The site on this Bacillota acetyltransferase poses a mixed chemical problem. An exposed strand edge offers backbone hydrogen bonds, while the neighboring helices set nonpolar patches among charged side chains. A minibinder must cover the patches without stranding polar groups away from water or a partner. All structures and binding effects here, however plausible, are computed rather than measured.

Target sequence: MTIRSARVSDAKDLLAIYAPYVEKTAITFEYTVPSLSEFEHRISHTLTKYPYLVYEEDAHILGYAYASTYKARAAYDWSCEVSIYVAEEARGRHIGTKLYEALESHLQAKGICNLLACITYPNDPSVQFHSQRGYQQVAHFKKIGYKGDKWHDIIWRQKRL

Starting binder: RKYDIKLVKAEALKNGLYYEFTYRYDDSEFKDIDVFVYRDEDGELVILVAVYDKKGRIKDIEAFFFKNPDEKKIEELVRESVRKVLR

Backbone model:
């Protein structure tokens, strides 16, 4: 297995992981699966400032994780948001743990002090995963996103590095 | 070619080791290379190499996993891992 930086050429494989989350769940608040070109741009844009990591086995990408800007004002420069998606067929194999270990180690060494995860609530597997990684709940926003003909809550979980 | 990769800093972090290198390839550019060494949940030593371009953008990242490495040779493993990413 390999953990490495994403490449723009991975976009099709990453989008294949992401698309079911968009189409079948409220785990992401996106309504429409982005185009390949848009996803390629998201990868390249993230890499201008933040790590974008993939977990790969035998040339198959099974998950990815990345960091992004939490807020633009300079006082937030030592904080970032973290996001992770694991292929449905690859869940329960510690892929998320290995991805987040690498992601957090990179961010910590670059001086990041605060990691924030935005999680659609309820989502017990994601809450348990982030809790095991040392993230603690710091906010619960009720009925803040509309998708699939209903309102969804989000929670914010925070890890200090 | 050996002057191409220079160690700039080595320090202990809260949860691991950090190395910083610069390298020069031909006459064209200097790049920063950050290396993070930590133990994963399975107890394996992980050497995570990150390469940046001149603009500070992430060019490459790769993790190398070592089961029961010789603790006296960690810096050597770091340098080998850096060379693998730079190929």
């Amino acid at each position: 297995m390999t953990i490495r930086s994403a490449r723009v050429s991975d976009a099709k494989d990453l989008l294949a992981i992401y698309a079911p989350y968009v189409e079948k769940t409220a785990i992401t608040f996106e309504y429409t699966v982005p185009s390949l070109s848009e996803f390629e741009h998201r990868i390249s844009h993230t890499l201008t400032k933040y790590p974008y990591l993939v977990y790969e086995e035998d040339a198959h990408i099974l998950g990815y994780a990345y960091a992004s800007t939490y807020k633009a004002r300079a006082a937030y420069d030592w904080s970032c948001e973290v996001s992770i998606y694991v292929a449905e067929e690859a869940r329960g194999r510690h892929i998320g743990t290995k991805l987040y270990e690498a992601l957090e180690s990179h961010l910590q060494a670059k001086g990041i002090c605060n990691l924030l995860a935005c999680i659609t609530y309820p989502n017990d597997p994601s809450v348990q995963f982030h809790s095991q990684r040392g993230y603690q709940q710091v906010a619960h926003f009720k009925k803040i996103g509309y998708k699939g003909d209903k309102w969804h809550d989000i929670i914010w979980r925070q890890k200090r590095l | 070619r050996k002057y191409d990769i220079k160690l700039v800093k080595a320090e202990a972090l809260k949860n691991g080791l950090y190395y910083e290198f610069t390298y020069r390839y031909d006459d064209s550019e200097f790049k920063d290379i950050d290396v993070f060494v930590y133990r994963d949940e399975d107890g394996e030593l992980v050497i995570l190499v990150a390469v940046y371009d001149k603009k500070g953008r992430i060019k490459d990242i790769e993790a190398f996993f070592f089961k029961n490495p010789d603790e006296k040779k960690i810096e050597e493993l770091v340098r080998e891992s850096v060379r693998k990413v730079l190929r």

The binder's fifth strand pairs with target I3 and S5, and its sheet rests against the target helix spanning T97 to K110. Each design mutates the baseline, the best binder so far.

## Design 1

Q: Is I61L+F65M predicted to strengthen or weaken binding?

A: It is predicted to weaken it greatly and is dropped. In the baseline's fifth strand, I61 nestles against target S5, P51 and L53, while F65 covers target M1 and I3. The variant cannot be placed reliably on the target. Both replacements remain nonpolar, suggesting that shape matters, but neither can be blamed alone.

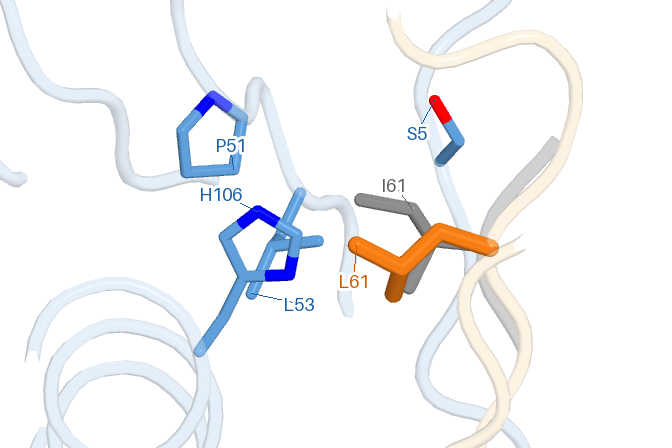
I61L near target S5, P51, L53 and H106, with the old side chain gray, the new one orange and target residues blue. Only one of the repeated predictions is pictured each time, with dashes for its possible hydrogen bonds; the text counts only contacts that most of the models share.

## Design 2

Q: Is D34E predicted to bind more strongly?

A: No, it appears comparable, so D34 stays. Either acid at this third-strand position forms a salt bridge with target K110, whose flexibility probably accommodates the extra length.

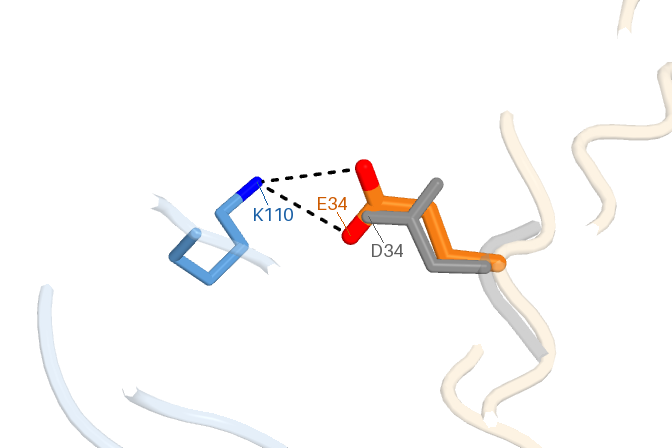
D34E beside target K110.

## Design 3

Q: Would E62A be worth keeping for binding purposes?

A: No, predicted binding declines sharply. E62, on the fifth strand, only grazes target T2, I3 and R4. Alanine still brushes the last two, and binder I61 gains contact with target H106. These small shifts do not explain the loss.

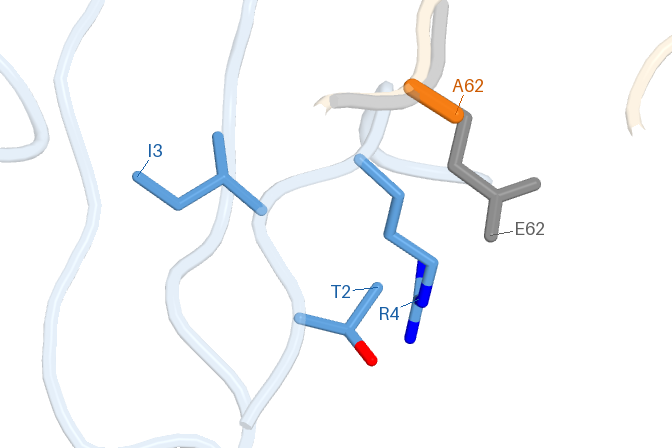
E62A beside target T2, I3 and R4.

## Design 4

Q: Should R57E+A63F be considered a downgrade from the baseline?

A: Yes, a large predicted downgrade, and it is discarded. Binder loop residue R57 originally touches target T48, while A63 pairs backbones with target I3 and packs against it. The variant has no dependable bound model. Phenylalanine may crowd the paired strands, though the charge reversal could also contribute.

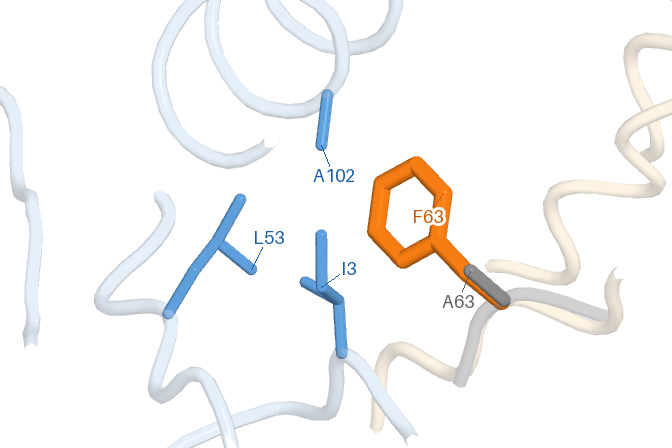
A63F near target I3, L53 and A102.

## Design 5

Q: Is Y52F+I74L expected to strengthen or weaken binding?

A: Neither; predicted binding stays about the same, and the baseline stands. On the binder's fourth strand, F52 trades a hydrogen bond to target H106 for packing and still touches target K110, so the hydroxyl seems dispensable. Binder helix position 74 makes no lasting target contact either way. Elsewhere, binder Y18 gains packing with target A109, while A63 loses its packing with target I3.

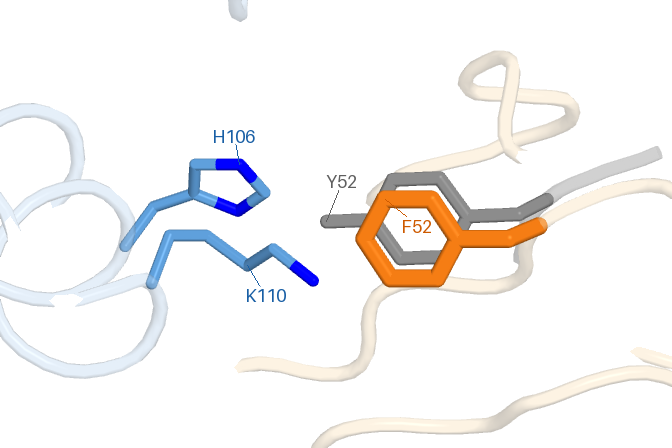
Y52F beside target H106 and K110.

## Design 6

Q: Is F65N predicted to bind more strongly?

A: No, it is predicted to bind more weakly, so F65 stays. The ring covers target M1 and I3, whereas the smaller, polar asparagine only skims M1. Lost nonpolar packing is the likely cause, despite a new contact between binder E41 and target H94.

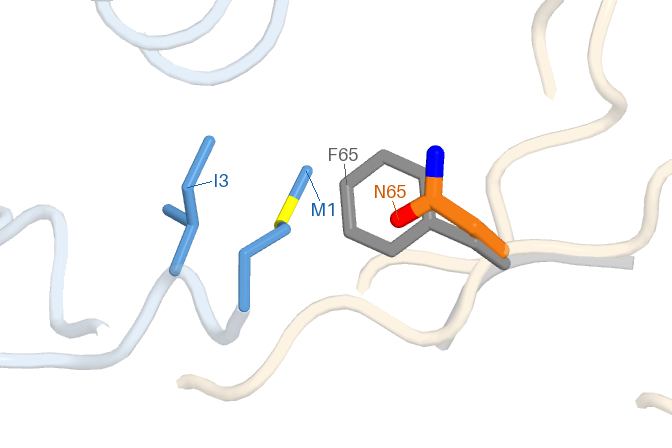
F65N beside target M1 and I3.

## Design 7

Q: Would E20S+D60Y be worth keeping?

A: Yes, predicted binding improves, and both mutations enter the baseline. On the fifth strand, D60 hardly reaches target S5, but Y60 lies against target R4, and binder I61 gains another hydrogen bond to target S5. Aromatic rings pack well against arginine, which may explain the gain. Binder position 20 has no persistent target contact before or after, but a contribution from E20S cannot be excluded.

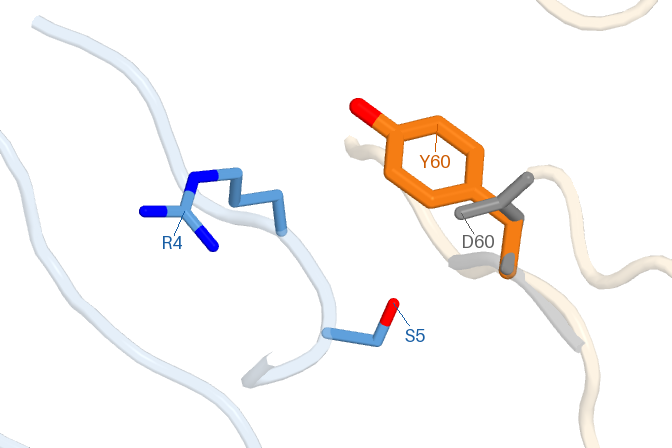
D60Y beside target R4 and S5.

## Design 8

Q: Does D40L+Y60W count as a downgrade from the baseline?

A: Yes, a severe predicted downgrade, and neither mutation is kept. W60 extends the ring's contacts from target R4 to S5 and R7. On the third strand, L40 removes a like-charge pairing with target E101 but gives up the salt bridge to target K98 and sets a nonpolar group against E101. Binder E41 loses its contacts with target T97 and E101. That disruption may outweigh the additions, which include binder E44 bridging to target K98 and binder I61 touching target H106, but the mutations are not tested separately.

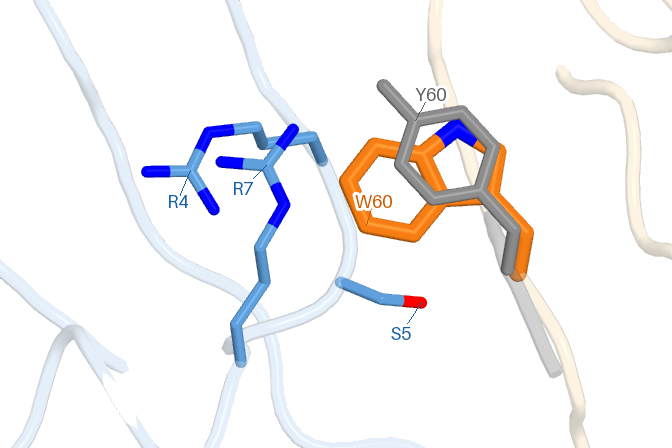
Y60W beside target R4, S5 and R7.

## Design 9

Q: Is Y38F+I61Y predicted to strengthen or weaken binding?

A: It is predicted to weaken it substantially and is set aside. Binder Y38, on the third strand, rests on target E101 and S105 and hydrogen bonds to the backbone of target A102. Phenylalanine lacks that hydroxyl, and tyrosine may overfill the space I61 occupies by target P51 and L53. With no trustworthy bound structure, both explanations are tentative.

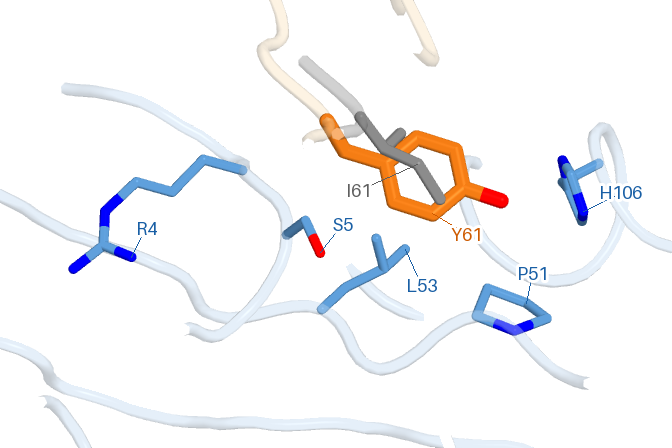
I61Y near target R4, S5, P51, L53 and H106.

## Design 10

Q: Is I58W expected to bind more strongly?

A: No, predicted binding is far weaker, so I58 stays. This binder loop residue shares a backbone hydrogen bond with target L47 and fits against L47, Y50 and P51. Tryptophan yields no convincing placement, perhaps because its broad ring cannot fit there.

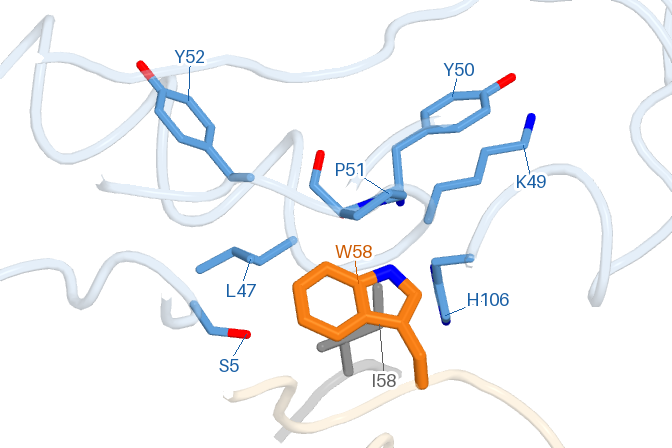
I58W near target L47, K49, Y50, P51 and H106.

## Design 11

Q: If E41S were adopted, would it be worth keeping?

A: Yes, computed binding improves, and it joins the baseline. In a binder loop, E41 touches target T97 and hydrogen bonds through its backbone to target E101, but brings two negative charges together. Serine gives up the T97 contact, keeps the backbone bond and adds a side-chain hydrogen bond to E101. Replacing repulsion with a hydrogen bond probably accounts for the gain.

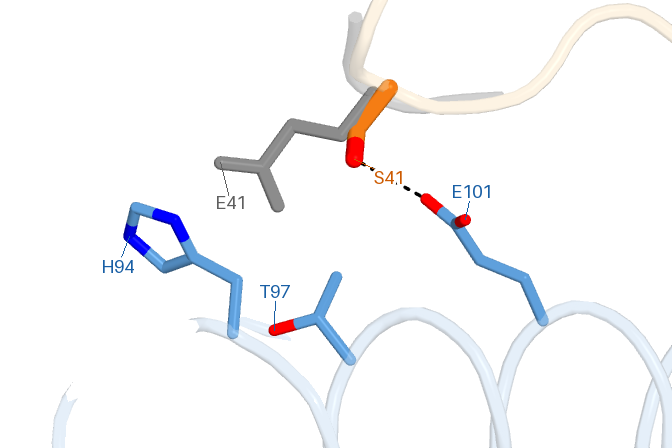
E41S near target H94, T97 and E101.

## Design 12

Q: Should L13I+F36L be considered a downgrade?

A: No, it is predicted to be essentially a lateral move, and the baseline is unchanged. Binder position 13, on the first strand, loses contact with target A109. Position 36, on the third, keeps A109 and exchanges target H106 for S105. This patch seems to tolerate different nonpolar shapes.

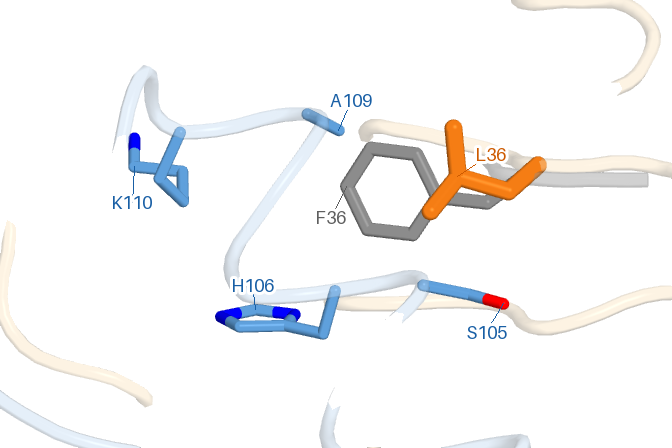
F36L near target S105, H106, A109 and K110.

## Design 13

Q: Is R57N predicted to strengthen or weaken binding?

A: Neither; modelled binding is similar, and R57 remains. Both side chains lean on target T48, suggesting that this loop contact does not require a positive charge.

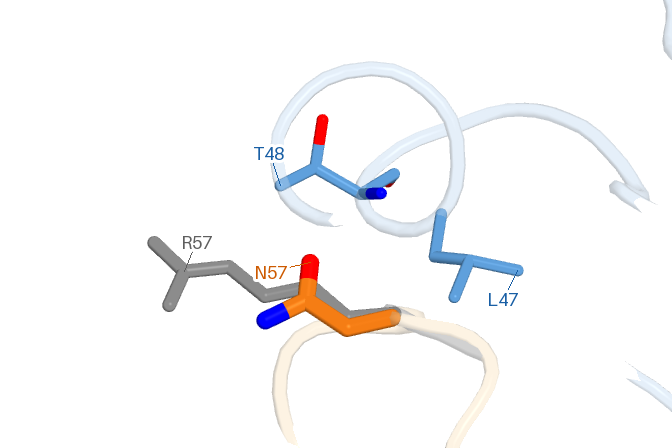
R57N beside target L47 and T48.

## Design 14

Q: Is I58F predicted to bind more strongly?

A: No, it appears much weaker in the prediction and is rejected. F58 keeps target Y50 and P51 and reaches K49 and H106, but loses both the packing and the backbone hydrogen bond with target L47. Binder I61 also exchanges packing against target S5 for H106. As with tryptophan, an aromatic ring seems too bulky for the loop to seat properly.

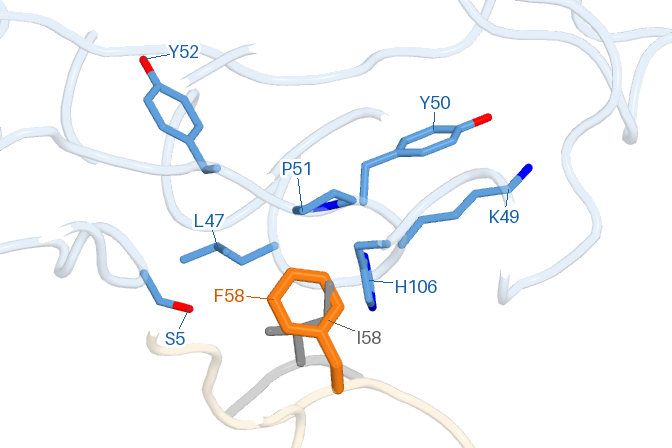
I58F near target L47, K49, Y50, P51 and H106.

## Design 15

Q: Would A12K be worth keeping for binding purposes?

A: Not especially; predicted binding barely changes, so A12 stays. Neither side chain at this first-strand position makes sustained contact with the target.

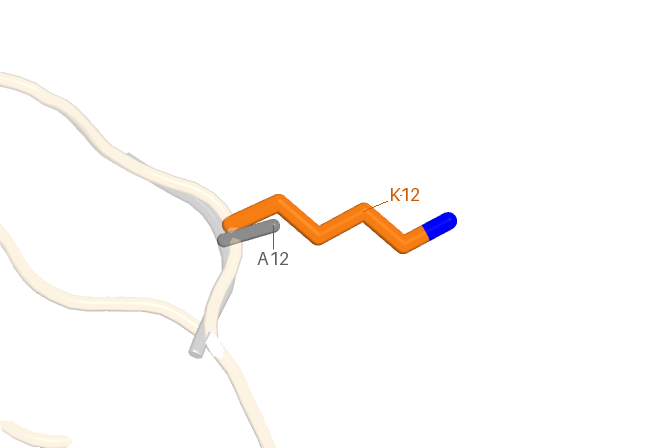
A12K, with no target residue close enough to draw.

## The resulting binder

The best binder is Design 11, which carries E20S+E41S+D60Y and is predicted to bind better than the start, with a confidently modelled interface.

Final sequence: RKYDIKLVKAEALKNGLYYSFTYRYDDSEFKDIDVFVYRDSDGELVILVAVYDKKGRIKYIEAFFFKNPDEKKIEELVRESVRKVLR

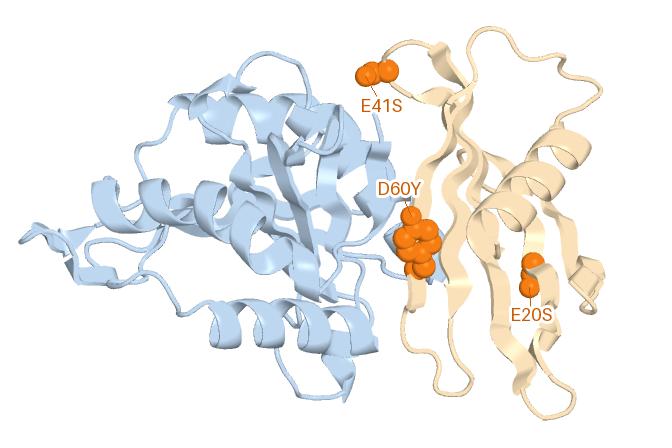
The final complex, with the target pale blue, the binder pale orange and the side chains changed by E20S+E41S+D60Y as orange spheres.

The predictions favor a binder that pairs its backbone with target I3, S5 and L47 through A63, I61 and I58, with compact nonpolar side chains there and a larger one, F65, over target M1 and I3. They also favor retaining E62, for unclear reasons, and placing Y60 against target R4, at least alongside S20.

Along the target helix, the preferred binder packs with Y38 and L48, sets the acids D34, D40 and D42 against target K110 and K98, and offers target E101 a small neutral hydrogen bond donor, S41. Binder positions 12, 13, 34, 36, 52, 57 and 74 each tolerate a substitution without a clear predicted gain.

The predictions disfavor aromatic rings at binder position 58, a small polar residue at 65 and an acid at 41. Reshaping I61, enlarging A63, or removing the Y38 hydroxyl or D40 charge also looks risky, although that evidence comes only from paired mutations.